Nanobody mutants against a bacterial response regulator domain

Target, response regulatory domain-containing protein (Bacteria candidate phyla): MPTILIADDEPNIVELVRVTLEDERILIVEALDGETALALAETHRPDLVLLDVHLPDVSGLEVCAQLRRDARFASMRIVMLTAAAQDDDVVRGLAAGADHYLTKPFSPVRLLGLIETLLPHSVVWQRG
Starting binder, a nanobody: EVQLVESGGGLVQAGGSLRLSCVASGITSISGRMAWYRQPPGNERDWVATIYLSLPEYADSVKGRFTVSRDNAKNTLYLQMNSLEPEDTATYYCWDNERRIWGQGTLVTVSS

A model of the two together, with the target as the first chain:
């Protein structure tokens, strides 16, 4: 069963992710700050991390870099959540090891489409 | 059936240099993010360097001594290692991020 970690301090974003994926065979793990996100990544070894650039304790860019320094997480997919696509942080995030970005606000359809692209073999879609 | 084959490892004295190669087979081009990792004897596999497009990044322990590069015409990723130290002793692995595959590794031993 694929595991997705959402790291965002905005409860509405976390809820959107939870509700969007509740009918899928996906385990959702939630973090409201970078320290918690790193600890949960080690414990749960998620297949995908949705990672906000602006976390209350540390930059999401630094979290991304730390995850990529650990070979255990080399195959982990990382998507940066950002307020704007032309943000310098998006370019730096991709360079640091993120696989993609997603501009907030995003729709459930956009989120599902991106997950399907990044985890096509790991996700069991329940919609017929 | 894409495979990554590292080469260029060996025994070298401290202060010396080696150039590692990682050749991708079964494809016409490497693309996306490529990286080097290393596993010292008895330790975990640690990140060394990444290259995305033409943008390299390095672990603090190798900055200024190692250079990662890519030759797309040869489907080859390189790691130039200068000013080698005994702590650089490890098996070096190539990682293709797009395909999620590891090479088999090449051993580098740095003697004092």
């Amino acid at each position: 069963m694929p595991t997705i970690l959402i790291a965002d301090d905005e409860p509405n974003i976390v809820e959107l992710v939870r509700v969007t994926l509740e009918d899928e065979r996906i385990l959702i793990v939630e973090a409201l700050d970078g320290e918690t996100a790193l600890a949960l990544a080690e414990t749960h070894r998620p297949d995908l991390v949705l990672l906000d650039v602006h976390l209350p304790d540390v930059s999401g860019l630094e979290v991304c870099a730390q995850l990529r320094r650990d070979a255990r997480f080399a195959s982990m997919r990382i998507v940066m959540l950002t307020a704007a696509a032309q943000d310098d942080d998006v370019v730096r995030g991709l360079a640091a090891g993120a696989d993609h970005y997603l501009t907030k606000p995003f729709s459930p359809v956009r989120l599902l489409g991106l997950i399907e692209t990044l985890l096509p073999h790991s996700v069991v879609w329940q919609r017929g | 059936e894409v495979q990554l084959v590292e080469s260029g490892g060996g025994l070298v004295q401290a202060g010396g240099s080696l150039r590692l190669s990682c050749v991708a087979s079964g494809i016409t081009s490497i693309s996306g993010r490529m990286a080097w990792y290393r596993q010292p004897p008895g330790n975990e596999r640690d990140w060394v360097a990444t290259i995305y497009l033409s943008l390299p990044e390095y672990a603090d322990s190798v900055k200024g001594r190692f250079t990662v590069s890519r030759d797309n015409a040869k489907n080859t990723l390189y790691l130039q290692m200068n000013s080698l130290e005994p702590e650089d002793t490890a098996t070096y692995y190539c990682w293709d991020n797009e395909r999620r595959i590891w090479g088999q590794g090449t051993l580098v031993t740095v003697s004092s």

The target belongs to the response regulators, bacterial signalling proteins that are typically switched by phosphorylation. Both the complexes and the outcomes described here are computed from models of target and binder; nothing has been measured. Binder residues are numbered straight along the chain shown, not by an antibody scheme.

The modelled site is rich in arginine and alanine. Target helices supply Arg68, Arg69, Asp88, Val91, Arg92, Leu94, Ala95 and Ala96, a strand supplies Arg77, and loops supply Ala71, Ala74, Ser75, Met76, Gly97, Ala98 and Asp99. Small residues leave room for flat or greasy side chains, the arginines favor acidic partners, and Asp99 favors a basic one.

In the starting nanobody, CDR1 Arg33 lies against target Gly97. CDR2 Tyr52 covers Leu94 and Ala95. In CDR3, Trp95 sits on Ala74 and Ser75, Asn97 hydrogen-bonds to Asp99, and Arg100 forms a salt bridge with Asp99. Framework residues Tyr37, Arg45, Trp47 and Trp102 complete the contact. This is the first template; a mutant replaces it only if its modelled interface improves.

1. What does the mutant Arg33His/Leu55Pro/Asn97Val do, with one mutation in each CDR?
Prediction: the modelled interface deteriorates sharply, and the template stays. The template's Arg33 touches target Gly97, Leu55 grazes Ala95 and Asn97 hydrogen-bonds to Asp99; the mutant has no dependable pose in which to trace replacements for these. Valine cannot offer asparagine's side-chain hydrogen bond, a likely but unproven part of the loss.

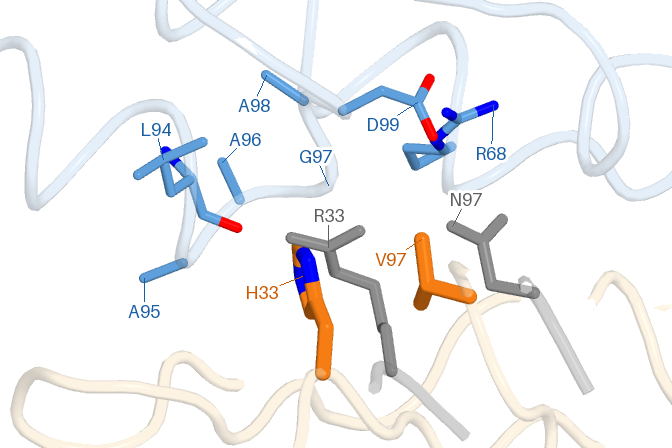
Close-up of Arg33His and Asn97Val near target Arg68, Ala95, Gly97 and Asp99, with the old side chains gray, the new ones orange and the target's residues blue. In every panel, a dashed line is a polar contact in that particular model; the description keeps to bonds found in a majority of the models.

2. What follows from Arg33Ile/Leu55Ile/Arg100Ala, which changes CDR1, CDR2 and CDR3?
Prediction: a sharp deterioration, so the template is unchanged. Its Arg100 pairs with target Asp99, bonds to the backbone of Ser75 and rests on Arg77. Alanine has neither the charge nor the reach for this, which probably hurts, though the three mutations are not separated and the mutant's own placement is unreliable.

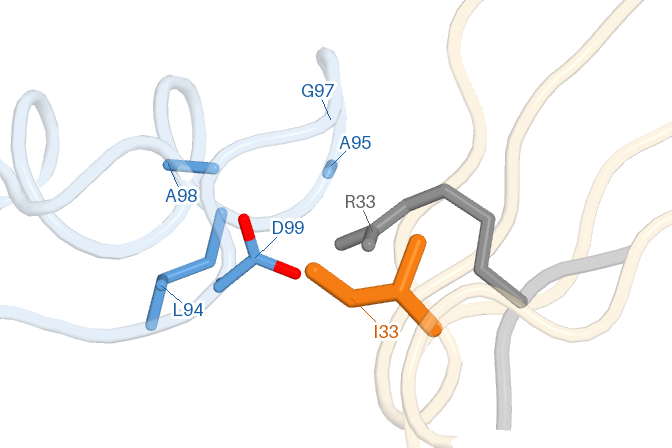
Close-up of Arg33Ile near target Leu94, Ala95, Gly97 and Asp99.

3. How does Pro56Thr/Glu57Asp/Arg99His fare, with two mutations in CDR2 and one in CDR3?
Prediction: the modelled interface improves greatly, and this mutant becomes the template. None of the three new side chains holds a steady target contact; before, only Glu57 grazed Ala95. The gains lie elsewhere: the side chain of Arg33 now hydrogen-bonds to the backbone of target Ala95, and Trp102 reaches Ala71. A small shift of the loops may be responsible, but the contacts do not show which mutation matters.

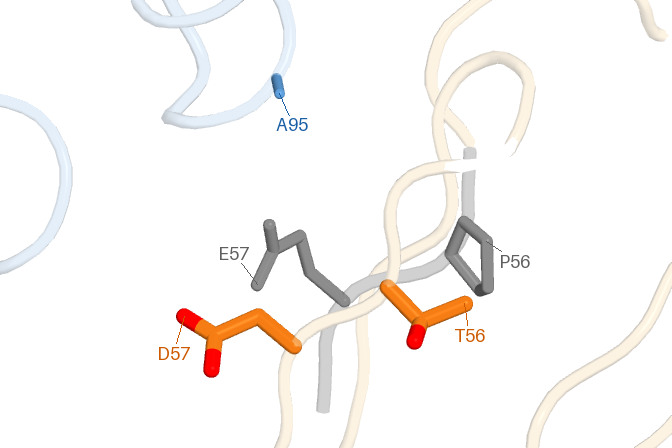
Close-up of Glu57Asp and Pro56Thr near target Ala95.

4. What does Arg33Lys/Tyr52Met/Leu55Tyr do to CDR1 and CDR2?
Prediction: the interface deteriorates sharply; the template is kept. There, Arg33 rests on target Arg68 and Gly97 and bonds to the backbone of Ala95, while Tyr52 covers Leu94 and Ala95 and Leu55 touches Ala95. The mutant's pose is too uncertain to compare. Lysine keeps the charge of Arg33, so charge alone may not be enough there, but the companion mutations cloud that reading.

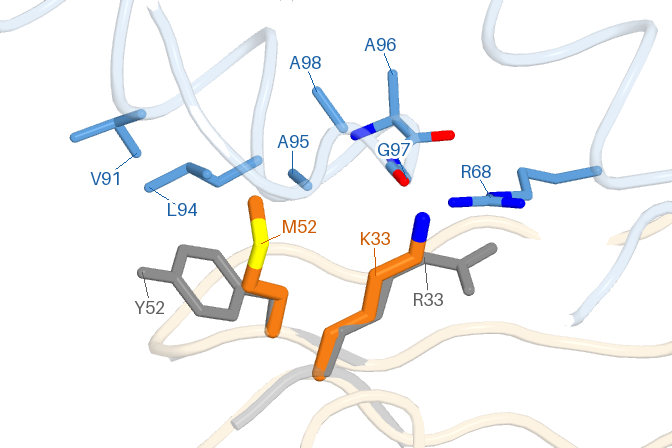
Close-up of Arg33Lys and Tyr52Met, laid onto the earlier design's pose, near target Arg68, Leu94, Ala95 and Gly97.

5. What happens with Gly32Glu/Met34Gln in CDR1 and Glu98Asp in CDR3?
Prediction: the interface becomes much worse, and the template holds. None of these positions has a steady target contact before or after. The one recorded loss is Trp102's contact with target Ala71, which seems too small to account for the result. The contacts leave it largely unexplained.

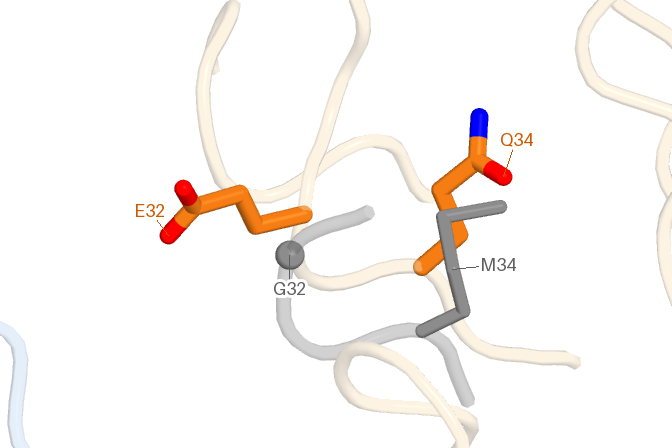
Close-up of Gly32Glu and Met34Gln, with no target residue near enough to be drawn.

6. What does Arg33Phe/Tyr52Trp/Trp95Thr do, across all three CDRs?
Prediction: a severe deterioration, with no change of template. Trp95 normally covers target Ala74 and Ser75, and threonine is far smaller, so lost surface is a plausible cause. Arg33 and Tyr52 change too, and the model settles on no trustworthy pose, so the blame cannot be divided.

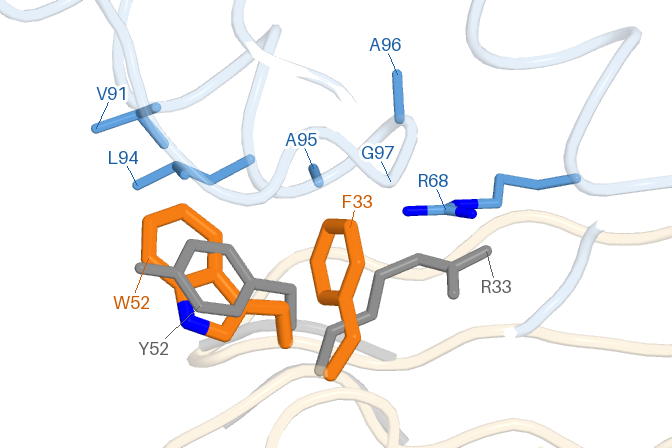
Close-up of Arg33Phe and Tyr52Trp, laid onto the earlier design's pose, near target Arg68, Leu94, Ala95 and Gly97.

7. What is the effect of Arg33Gly/Thr50Asn/Arg100Gln?
Prediction: the modelled interface again deteriorates sharply, and the template remains. Glutamine is polar but uncharged, so it cannot keep Arg100's salt bridge with target Asp99; glycine has no side chain to replace Arg33's contacts. Either could contribute. Thr50 only brushes Ala95 in the template, and the mutant's placement is unclear.

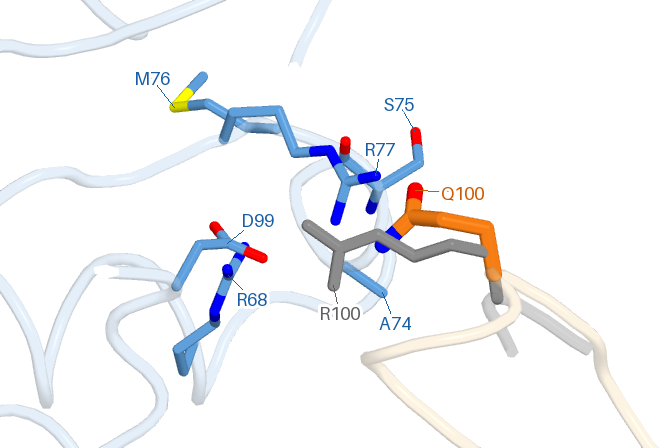
Close-up of Arg100Gln near target Arg68, Ser75, Arg77 and Asp99.

8. What changes with Glu98Ile/Arg100Lys, both in CDR3?
Prediction: the interface improves plainly, and the mutant becomes the template. Lys100 keeps what Arg100 had: the salt bridge with target Asp99 and contact with Ser75 and Arg77, despite the like charges of Arg68 and Arg77 nearby. Ile98, like Glu98, touches nothing steadily. Elsewhere, Asp57 gains a salt bridge with target Arg69 while Trp47 loses a backbone hydrogen bond to it. The new opposite-charge pair may help, though neither mutation is isolated.

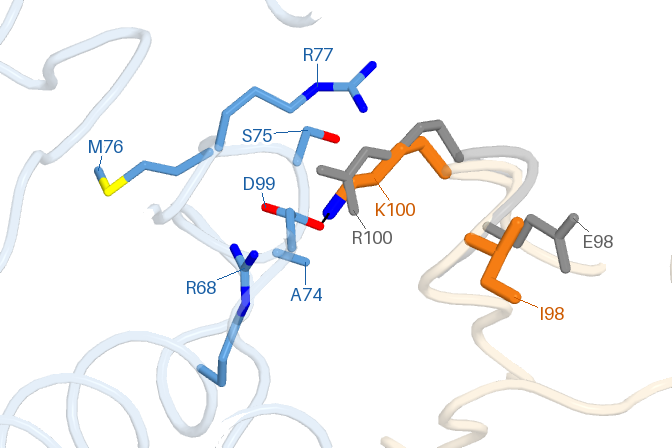
Close-up of Arg100Lys and Glu98Ile near target Arg68, Ser75, Arg77 and Asp99.

9. How does Arg33Trp/Leu55Val/Lys100Tyr compare?
Prediction: it is much worse, and the template stays, even though many contacts survive. Trp33 still bonds to the backbone of target Ala95 and covers Arg68, Ala95, Ala96 and Gly97; Val55 still touches Ala95. Tyr100 hydrogen-bonds to Arg77 and Asp99 but has no positive charge for a salt bridge. That loss may matter, yet the contacts do not fully explain so large a drop.

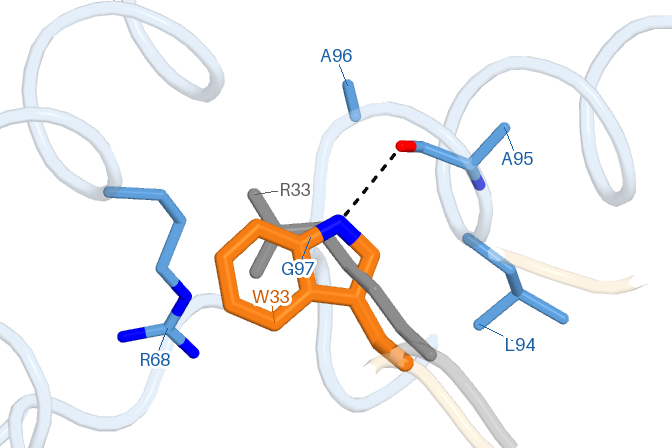
Close-up of Arg33Trp near target Arg68, Leu94, Ala95, Ala96 and Gly97.

10. What does Arg33Met/Trp95Met/Lys100Phe do to CDR1 and CDR3?
Prediction: a steep deterioration; the template is retained. Phenylalanine cannot form Lys100's salt bridge with target Asp99, and methionine lacks the broad ring of Trp95 that lies on Ala74 and Ser75. These are reasonable suspects, but with no firm pose and three mutations together, none can be singled out.

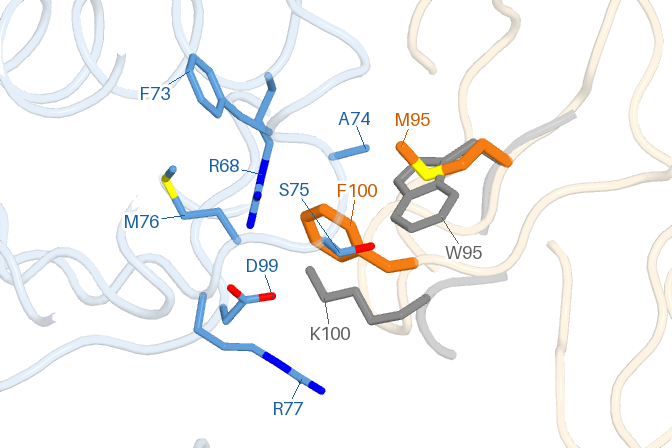
Close-up of Lys100Phe and Trp95Met, laid onto the earlier design's pose, near target Ala74, Ser75, Arg77 and Asp99.

11. What does Arg33Leu/Tyr52Trp/Trp95Leu do?
Prediction: the interface deteriorates sharply and the template is not replaced. Leucine cannot make the side-chain hydrogen bond that Arg33 gives to the backbone of target Ala95, which may weaken this edge. Tyr52 and Trp95 also lose their modelled seats on Leu94, Ala95, Ala74 and Ser75, as the mutant has no reliable placement.

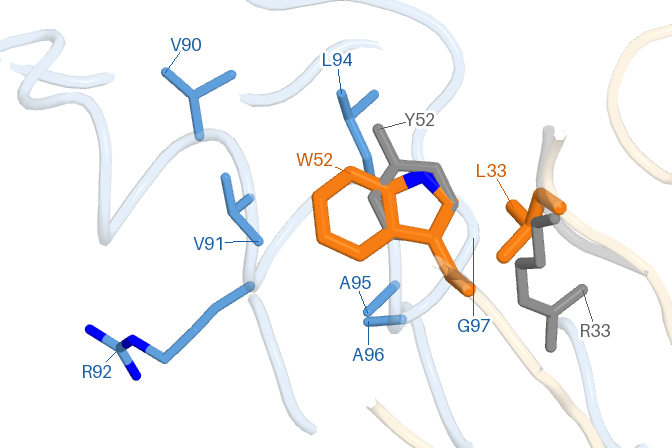
Close-up of Arg33Leu and Tyr52Trp, laid onto the earlier design's pose, near target Val91, Leu94, Ala95 and Gly97.

12. What results from Tyr52Phe/Leu53Val/Leu55Ser, all in CDR2?
Prediction: the modelled interface is far worse, and the template carries on. Phe52 still covers target Leu94 and Ala95, just as Tyr52 did. Val53 loses a light touch on Val91, and Ser55 merely grazes Ala95 where Leu55 made firm contact. Small, polar serine suits this greasy patch less well, a likely contributor, though these losses look modest beside the outcome.

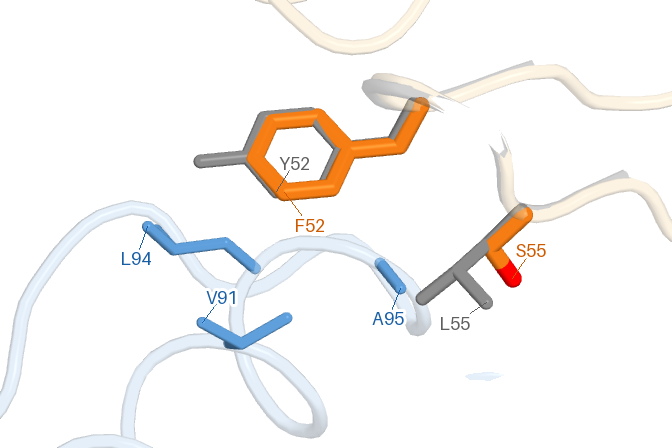
Close-up of Tyr52Phe and Leu55Ser near target Val91, Leu94 and Ala95.

13. What does Thr50Leu/Tyr52Ala/Leu55Ala do to the same loop?
Prediction: a sharp deterioration, leaving the template in place. Tyr52 and Leu55 together cover target Leu94 and Ala95; two alanines offer much less surface, which probably costs contact. The mutant's pose is not dependable, and the part played by Leu50 is unknown.

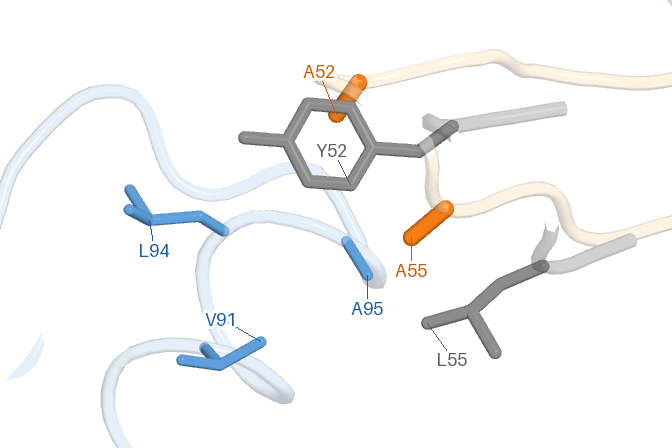
Close-up of Tyr52Ala and Leu55Ala near target Val91, Leu94 and Ala95.

14. What if Leu55 is left alone, as in Thr50Asp/Tyr52Ala?
Prediction: the interface deteriorates plainly, and the template stays. Ala52 keeps target Ala95 but loses Leu94, as expected of a smaller side chain. Arg33 loses its bond to the backbone of Ala95 and its contact with Ala96, Leu55 leaves Ala95, and Asp50 touches nothing steadily. A new hydrogen bond from Asn97 to the backbone of Gly97 does not make up for this.

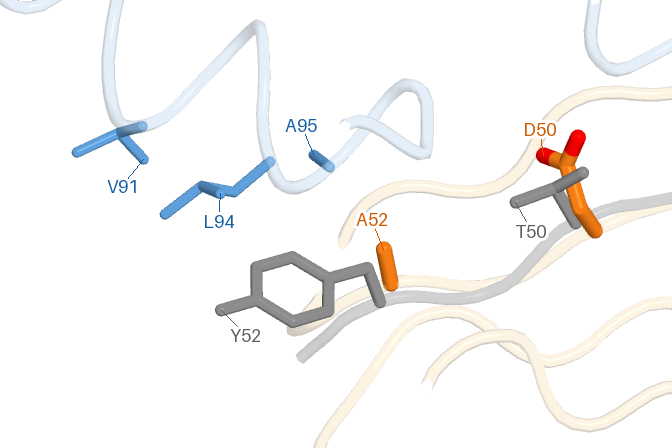
Close-up of Tyr52Ala and Thr50Asp near target Val91, Leu94 and Ala95.

15. What does Thr50Asn/Tyr52Phe/Leu55Tyr do in CDR2?
Prediction: the modelled interface improves plainly, and this mutant is the new template. Tyr55 reaches target Val91 and Arg92 as well as Ala95, where Leu55 met only Ala95; its larger aromatic ring probably helps. Phe52 keeps Leu94 and Ala95, Asn50 still grazes Ala95, and Asn97 gains a bond to the backbone of Gly97. The three mutations share the credit.

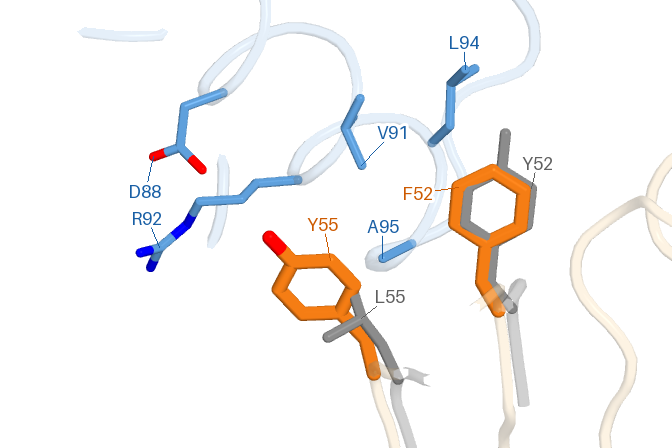
Close-up of Tyr52Phe and Leu55Tyr near target Asp88, Val91, Arg92, Leu94 and Ala95.

16. What follows from Phe52Leu/Asp57Thr/Lys100Ala?
Prediction: the interface deteriorates sharply, and the template is kept. Two opposite-charge pairs are at stake: Asp57 with target Arg69, and Lys100 with target Asp99. Neither threonine nor alanine carries a charge to maintain them, a probable cause, but Phe52 changes too and the pose is unconvincing.

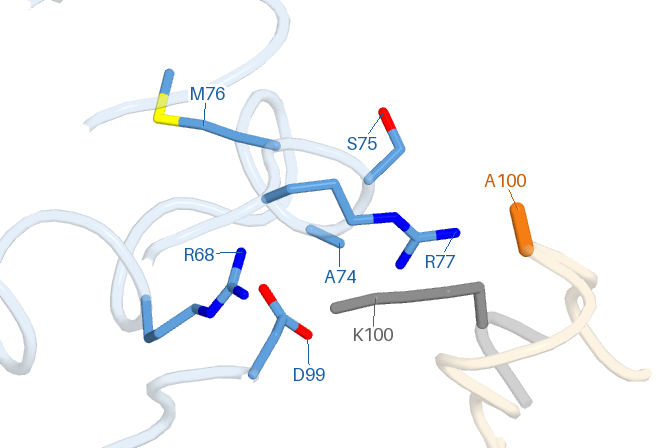
Close-up of Lys100Ala near target Arg68, Ser75, Arg77 and Asp99.

17. How does Arg33Leu/Asn50Gln/Tyr55Met behave?
Prediction: it is plainly worse, so the template remains. Gln50 gains a hydrogen bond to the backbone of target Ala95, and Asn97 gains one to Arg68. Against that, Leu33 only skims Leu94, Ala95 and Gly97, Met55 loses Arg92, and Trp95 loses Ser75. Replacing polar, charged Arg33 with leucine may cost more than the new bonds return.

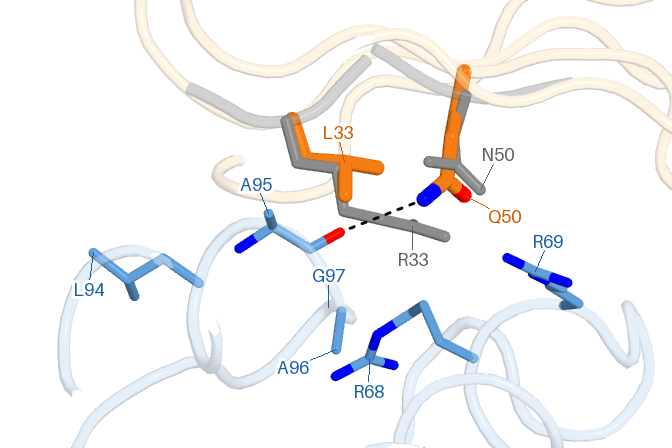
Close-up of Arg33Leu and Asn50Gln near target Arg68, Arg69, Ala95, Ala96 and Gly97.

18. What does Leu53Ile/Tyr55Arg/Trp95Arg do?
Prediction: a sharp deterioration, and the template stands. Tyr55 sits on target Val91, Arg92 and Ala95, and Trp95 on Ala74 and Ser75. Two added positive charges on an arginine-rich site probably bring repulsion as well as losing aromatic surface, though no settled pose confirms it.

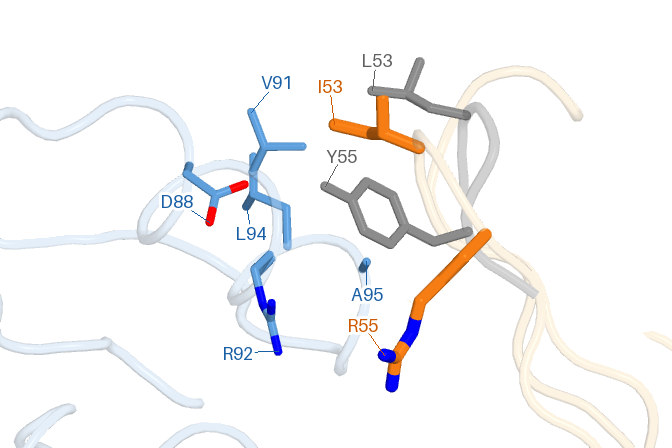
Close-up of Tyr55Arg and Leu53Ile, laid onto the earlier design's pose, near target Asp88, Val91, Arg92 and Ala95.

The best design overall is therefore the mutant from question 15, whose predicted interface is far better than that of the starting nanobody.
Final binder: EVQLVESGGGLVQAGGSLRLSCVASGITSISGRMAWYRQPPGNERDWVANIFLSYTDYADSVKGRFTVSRDNAKNTLYLQMNSLEPEDTATYYCWDNIHKIWGQGTLVTVSS

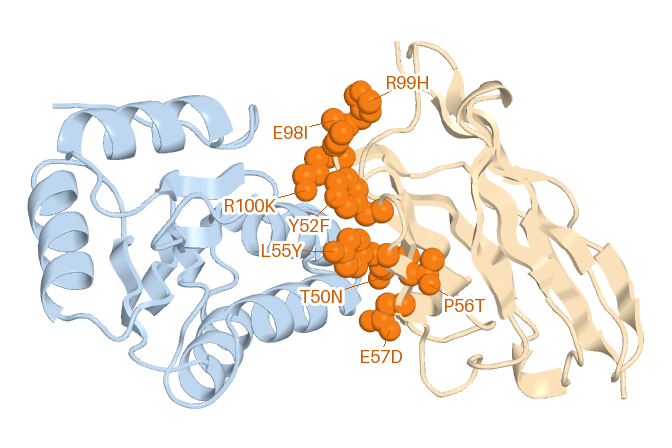
The whole final complex, with the target pale blue, the binder pale orange, and the side chains that differ from the start shown as orange spheres.

What this target wants from a binder

The predictions favor arginine at position 33, where it meets target Arg68, Ala96 and Gly97 and bonds to the backbone of Ala95. Every mutant that replaces it is predicted to be worse, though always with other mutations present.

Position 52 favors an aromatic ring over target Leu94 and Ala95. Tyrosine and phenylalanine both appear in templates; alanine, leucine, methionine and tryptophan appear only in worse mutants. Position 55 favors tyrosine, which spreads over Val91, Arg92 and Ala95, provided its neighbors suit it: the same residue fails beside Lys33 and Met52. Small or positively charged side chains look poor there.

Position 95 favors tryptophan against target Ala74 and Ser75; threonine, methionine, leucine and arginine all occur in worse mutants. Position 100 favors a positive charge facing Asp99, with lysine or arginine able to supply it. Aspartate at 57 can pair with Arg69, and Asn97 adds a hydrogen bond.

Avoid, then, stripping charge from position 100, shrinking the aromatic contacts, or adding positive charge beside the target's arginines. Most mutations here were tested in groups, so these are leanings of the model, not isolated effects.